User: The target is an M67 family metallopeptidase from an Acidimicrobiia bacterium, and the binder is a 74-residue minibinder.

Target: MSSGTSASPPGGRSGGVGLPAGLPDDVGAAIIQHTRYCAPDEACGLLGVDGDGSVVIAYCLPNVHSQRRRRFTVDPAGHYRAMRHAEAHGWSIGGSFHSHPGGPAIPSPTDIAGAFDPTWWYVIAGPLPRPEVRVYRIVAGVVTEVPTGVIAAARRPGAVMAGSTP

Starting design: QSNDTLLSTHIVKVSDDFSVRIDLKKSQFGDYYANLVHTINGKKSPWWMSLDADTEEEARKEVEEVVKYYKSLQ

The predicted pose of the binder on its target:
Amino acid sequence: MSSGTSASPPGGRSGGVGLPAGLPDDVGAAIIQHTRYCAPDEACGLLGVDGDGSVVIAYCLPNVHSQRRRRFTVDPAGHYRAMRHAEAHGWSIGGSFHSHPGGPAIPSPTDIAGAFDPTWWYVIAGPLPRPEVRVYRIVAGVVTEVPTGVIAAARRPGAVMAGSTP
Amino acid sequence: QSNDTLLSTHIVKVSDDFSVRIDLKKSQFGDYYANLVHTINGKKSPWWMSLDADTEEEARKEVEEVVKYYKSLQ
Repeated sequence: MSSGTSASPPGGRSGGVGLPAGLPDDVGAAIIQHTRYCAPDEACGLLGVDGDGSVVIAYCLPNVHSQRRRRFTVDPAGHYRAMRHAEAHGWSIGGSFHSHPGGPAIPSPTDIAGAFDPTWWYVIAGPLPRPEVRVYRIVAGVVTEVPTGVIAAARRPGAVMAGSTP
Repeated sequence: QSNDTLLSTHIVKVSDDFSVRIDLKKSQFGDYYANLVHTINGKKSPWWMSLDADTEEEARKEVEEVVKYYKSLQ
């Protein structure tokens, strides 16, 4: 019902080293609905990125952790399947997401310790019933939140990326 | 261009302004997954859901559980 209530810009292009404007609206909506589907367990999955590093898809995967209400482990078979799907589309895996159904969308110490790839987008959704979806970089244990905005519009082609009207 | 095979489609009308299409697919590599498309007030939000299925029969049963979940929201 509420996927269009926010005027948040869709996820943009992450050309070069620039930050995206945030997730595309449809990816954020998928993460929210997967969060609801999995509750009270933590939802988790992977993010497919295109050649510019922009998120194009959420791969919603089983959480196989023994304490999945409070922890997550992405199913390795699901990880491999997501990788193959991404490669078939010219994409790669460039991030992960998980949910905190009962807590804030902020990385825990465990989340930070498990974030080994500094080039990934780390996305957290929570808490239910109206979760925030927040995007982070985690580099050598240092967490930086990616602000939502219009970073994708920084490149002005004659072609507008977000389909926005000037 | 998708080389994936569409095996089934289920549509659940959750409410007047919310419906879900659930497509069971088999990848070109033989893996089973579901594509879900939420339509909320006309806006479509697709996502890819991994299935724990090694066979088509198992995949169809998993999709039935997804369908039951959305029907429970009616």

How does this design sit on the target?

Model: All structures and outcomes here are computed predictions, not lab measurements. The binder's fourth strand runs along the target, with Trp48 and Ser50 making backbone hydrogen bonds to target Cys60. Trp48 also rests against target Tyr59, Leu61, Arg81 and His85. Binder Trp47 and His38 meet target Gln33, binder Met49 and Tyr69 meet target Tyr37, and binder Asp31 forms salt bridges with target Arg81 and Arg84. Each step mutates the best binder so far, called the reference.

User: Is it correct to say that Ser50Met is predicted to outperform the starting design?

Model: No, it underperforms and is dropped. Binder Ser50 pairs with target Cys60 through its backbone, whereas the variant cannot be placed reliably. The longer side chain may lack room among its present neighbours.

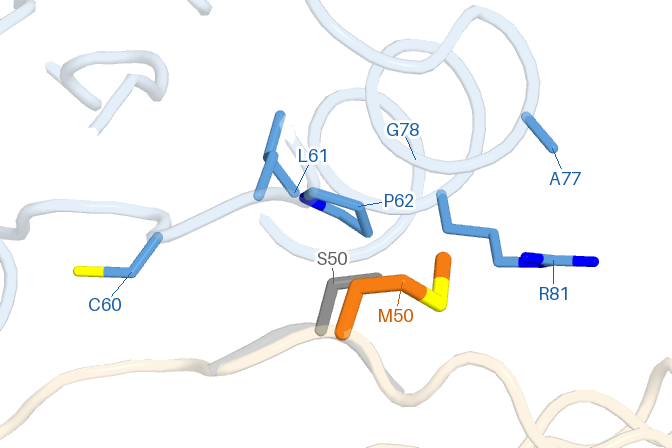
Ser50Met, with the old side chain gray, the new one orange, and target residues including Cys60, Leu61 and Arg81 blue. Throughout, dashed lines are the polar contacts of just the one model drawn; only those that persist from model to model count as bonds in the text.

User: Would Asp17Gln + Val66Thr leave the binder binding any differently from the reference?

Model: Yes, more weakly by prediction, so the reference stays. Binder Asp17, in a loop, has no consistent target contact, and Val66, in the helix, grazes target Tyr37. The variant has no dependable pose. A more polar residue at 66 might disturb packing, but neither mutation is tested alone.

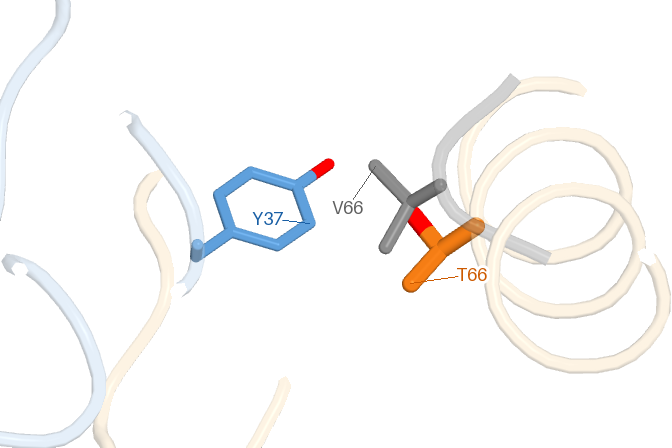
Val66Thr beside target Tyr37.

User: Would swapping the reference for Phe18Glu improve our hit?

Model: Yes, it is a predicted improvement and becomes the reference. Neither residue at this second-strand position keeps steady contact with the target. Elsewhere, binder Ser45 now meets target Ala29, and binder Tyr69 hydrogen-bonds to the backbone of target Arg36, so the benefit may be indirect.

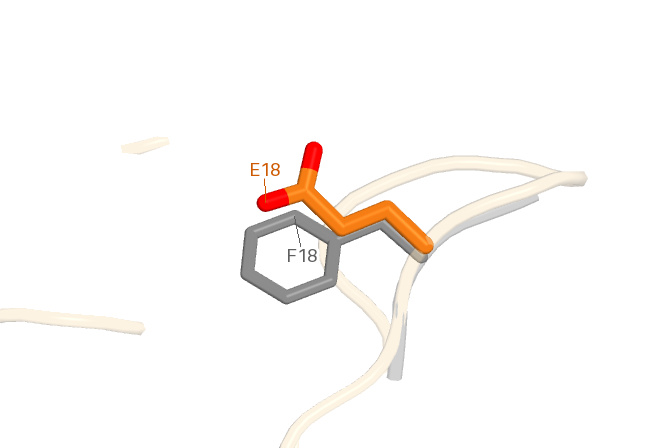
Phe18Glu, with no target residue near enough to draw.

User: Does His38Phe outperform that reference?

Model: It does, by a large predicted margin, and is carried forward. Both rings lie against target Gln33 from the binder's third strand, and binder Trp48 picks up contact with target Leu61 relative to the reference. Phenylalanine has no polar ring atoms to satisfy, which may suit a partly buried position.

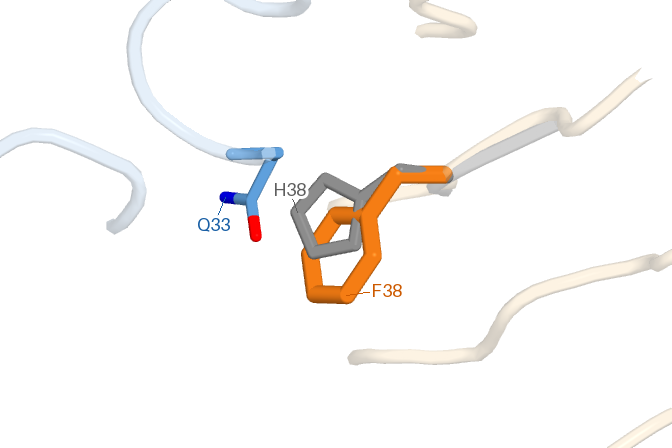
His38Phe beside target Gln33.

User: Would Trp48Tyr + Met49Tyr bind any differently?

Model: Yes, it is predicted to bind far more weakly and is discarded. In the reference, binder Trp48 touches target Ile57, Tyr59, Leu61, Arg81, Ala82 and His85 while its backbone pairs with Ala58 and Cys60. Binder Met49 leans on target Tyr37. The variant finds no convincing placement. Rigid rings with polar tips may fit this strand poorly, though the blame cannot be divided between them.

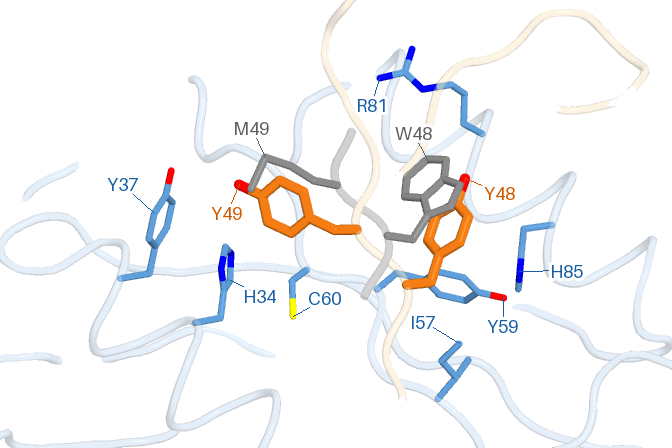
Trp48Tyr + Met49Tyr among target residues including Tyr37, Tyr59, Arg81 and His85.

User: Would moving to Tyr69His improve our hit?

Model: No, it is a large predicted setback, and tyrosine stays. From the binder's helix, histidine still touches target Tyr37, as binder Tyr70 now does too, but the hydrogen bond to the target Arg36 backbone is gone. That loss need not be the cause, since histidine itself may sit poorly here.

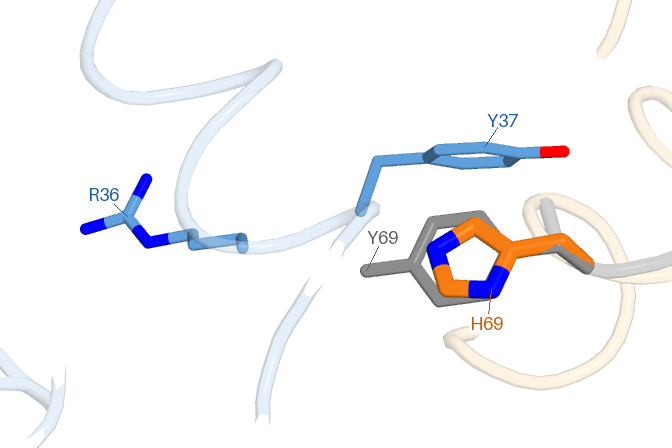
Tyr69His beside target Arg36 and Tyr37.

User: Is it correct that Trp47Ala outperforms the reference?

Model: Correct, it does in the prediction, and it takes over as the reference. Binder Trp47 presses against target Ala30, Gln33 and Cys60, whereas alanine only brushes Ala30, Ala58 and Cys60. Binder Ser45 also loses target Ala29. Less contact does better here, perhaps because the bulky ring keeps the strand from settling.

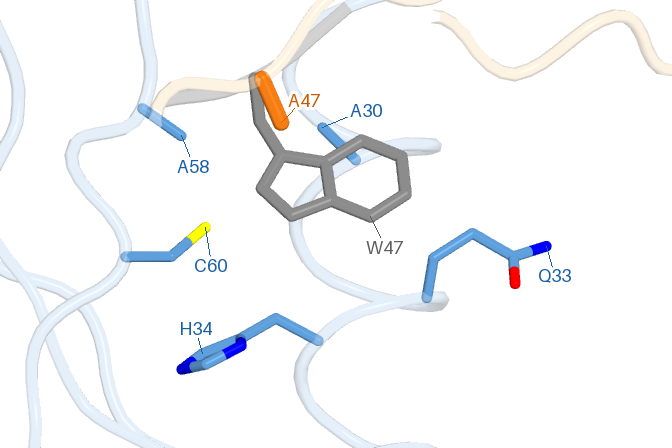
Trp47Ala among target Ala30, Gln33, His34, Ala58 and Cys60.

User: Would Leu51Tyr change the binding?

Model: Yes, predicted binding is far weaker, so leucine stays. Binder position 51 is in the loop after the fourth strand, and its backbone hydrogen-bonds to target Arg81 with either side chain. The contacts do not explain the drop.

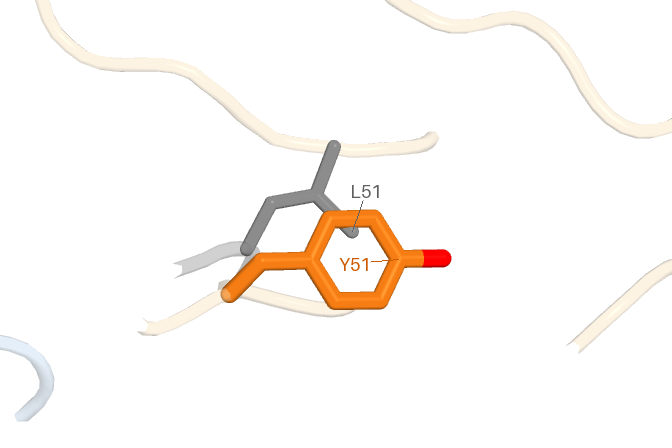
Leu51Tyr, with no target residue within drawing range.

User: Would swapping in Ser45Ala be an improvement?

Model: No, it is predicted to be a lateral change and is not kept. Both residues rest against target Asp26 from the binder's fourth strand, which suggests that the serine hydroxyl adds little.

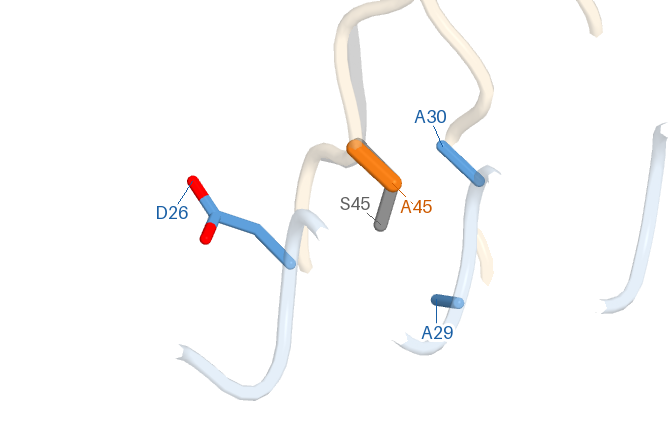
Ser45Ala near target Asp26, Ala29 and Ala30.

User: Is it fair to say that Leu51Phe outperforms the reference?

Model: No, predicted performance is on par, and the reference stands. The backbone bond to target Arg81 persists. Since phenylalanine is tolerated, tyrosine's trouble probably comes from its hydroxyl rather than its ring.

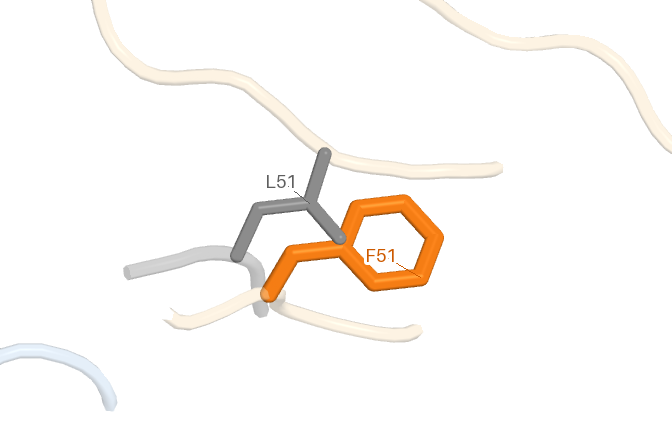
Leu51Phe, with no target residue close enough to show.

User: Would Ala47Asp bind any differently?

Model: Yes, far more weakly by prediction, so alanine remains. Binder Ala47 lightly touches target Ala30, Ala58 and Cys60, while the aspartate variant has no trustworthy pose. A likely reason is the cost of burying a charge against this largely nonpolar patch.

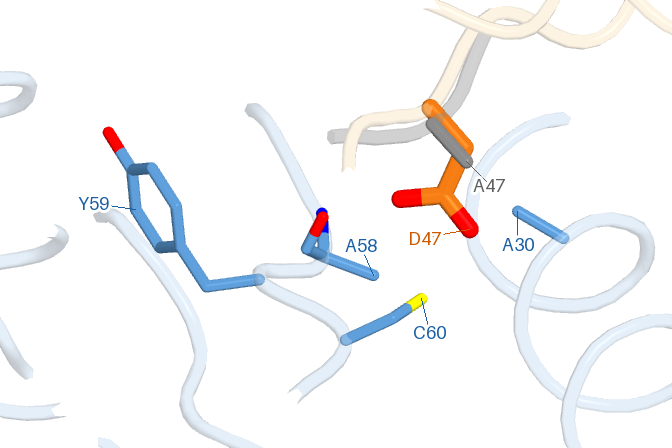
Ala47Asp laid onto the earlier design's pose, near target Ala30, Ala58, Tyr59 and Cys60.

User: Would Ser50Ala improve our hit?

Model: No, the prediction is a sideways move, and it is not adopted. Alanine keeps the backbone bond to target Cys60 and gives up serine's contact with target Leu61. The hydroxyl appears dispensable, as expected when the pairing runs through main-chain atoms.

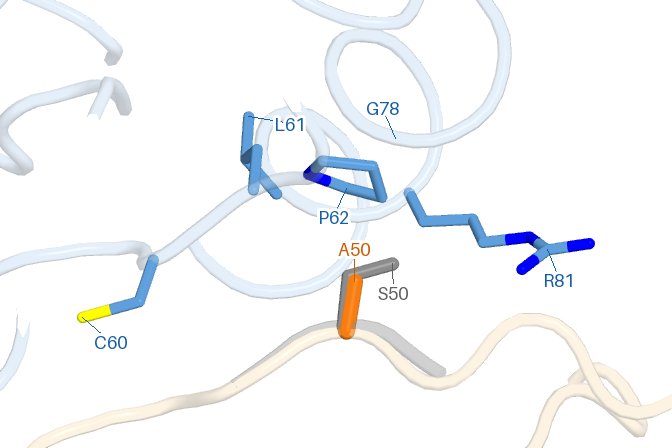
Ser50Ala near target Cys60, Leu61, Pro62, Gly78 and Arg81.

User: Does Met49Leu outperform the reference?

Model: No, the two are predicted to be level, so methionine stays. Binder Met49 lies against target Tyr37, while leucine just skims target His34 and Cys60. That particular contact with Tyr37 seems not to be essential.

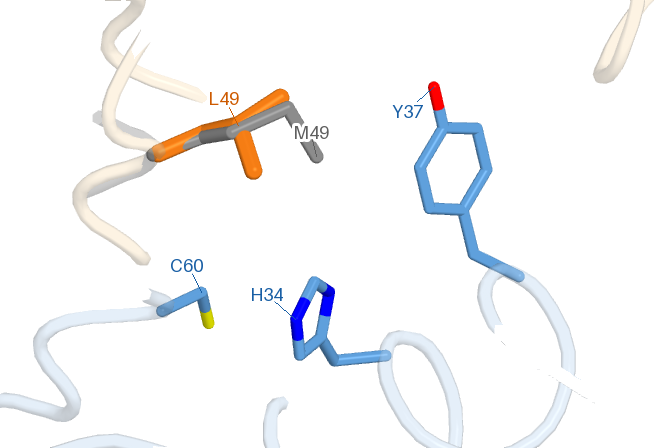
Met49Leu near target His34, Tyr37 and Cys60.

User: Would Leu51Glu make any difference to binding?

Model: Yes, modelled binding is much weaker, and the mutation is dropped. The backbone bond to target Arg81 survives, and binder Lys43 even gains a salt bridge with target Asp25. Together with the tyrosine result, this suggests that position 51 prefers nonpolar side chains, although the contacts do not show why.

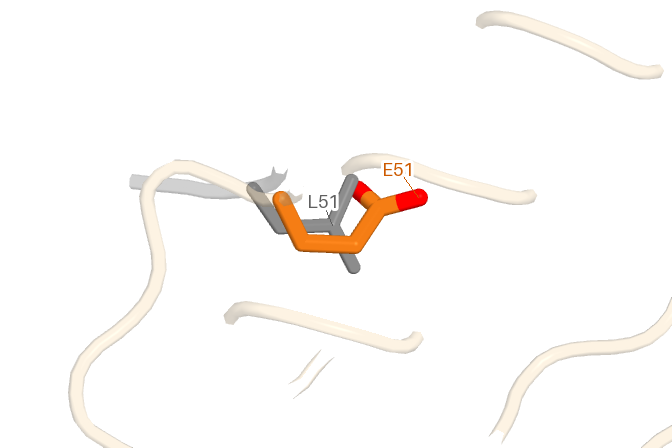
Leu51Glu, with no target residue near enough to appear.

User: Would swapping the reference for Trp48Ile + Ser50Met improve our hit?

Model: Yes, it is a predicted improvement, and both mutations are kept. Binder Ile48 retains the backbone bonds to target Ala58 and Cys60 and the packing with Ile57, Tyr59 and His85, but lets go of Arg81. Binder Met50 keeps target Cys60 and Leu61 and now reaches Arg81 and Ala82. The pose shifts, bringing binder Tyr33, Phe38 and Pro46 against target His85, Ala30 and Ile57, respectively.

Ser50Met alone does worse in the starting design, so shrinking residue 48 plausibly frees room for methionine. Other mutations also separate those backgrounds, so this remains an inference.

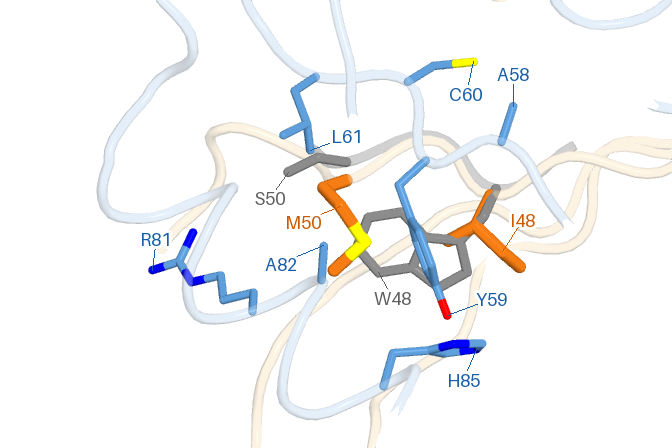
Trp48Ile + Ser50Met among target residues including Tyr59, Leu61, Arg81, Ala82 and His85.

User: Is it correct to say that Tyr69Asn outperforms this reference?

Model: No, it is on par in the prediction, and tyrosine is retained. Asparagine loses the bond to the target Arg36 backbone but still touches target Tyr37 and now hydrogen-bonds to it. Binder Tyr70 also comes against that ring. The replacement bond, which histidine lacks, may explain why asparagine is tolerated.

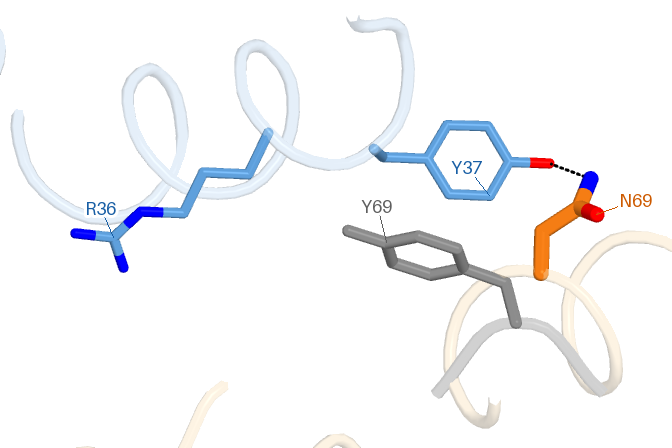
Tyr69Asn beside target Arg36 and Tyr37.

User: Which design comes out best overall?

Model: The one carrying Phe18Glu + His38Phe + Trp47Ala + Trp48Ile + Ser50Met. It is predicted to be far better than the start, with a confidently modelled interface.

Final design: QSNDTLLSTHIVKVSDDESVRIDLKKSQFGDYYANLVFTINGKKSPAIMMLDADTEEEARKEVEEVVKYYKSLQ

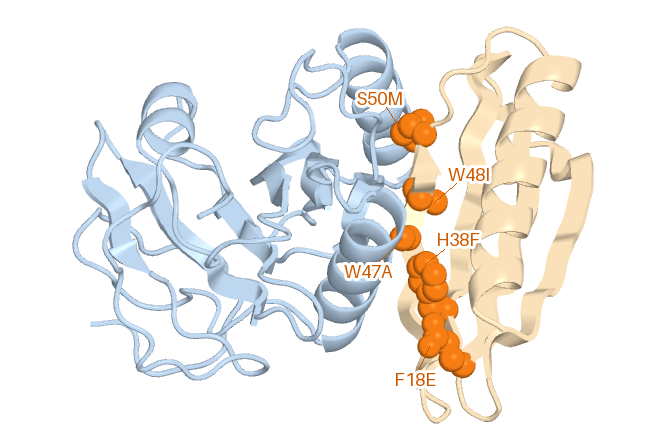
The whole final complex, with the target pale blue, the binder pale orange, and side chains that differ from the start as orange spheres.

User: What does this target want from a binder?

Model: The predictions favor a strand whose backbone pairs with target Ala58 and Cys60 through binder positions 48 and 50, with nonpolar side chains sized to fit together. That means a small alanine at 47, isoleucine at 48 against target Ile57, Tyr59 and His85, and methionine at 50 reaching target Leu61, Arg81 and Ala82.

Around that strand, they favor binder Phe38 against target Ala30 and Gln33, and binder Glu18, which hydrogen-bonds to Gln33 in the final model. Tyrosine or asparagine serves at binder position 69 beside target Tyr37, and leucine or phenylalanine at 51. Binder Asp31 keeps a salt bridge with target Arg84, though no step tests its worth.

On the binder, the predictions argue against tryptophan or aspartate at 47, tyrosine or glutamate at 51, histidine at 69, paired tyrosines at 48 and 49, and probably methionine at 50 while tryptophan occupies 48.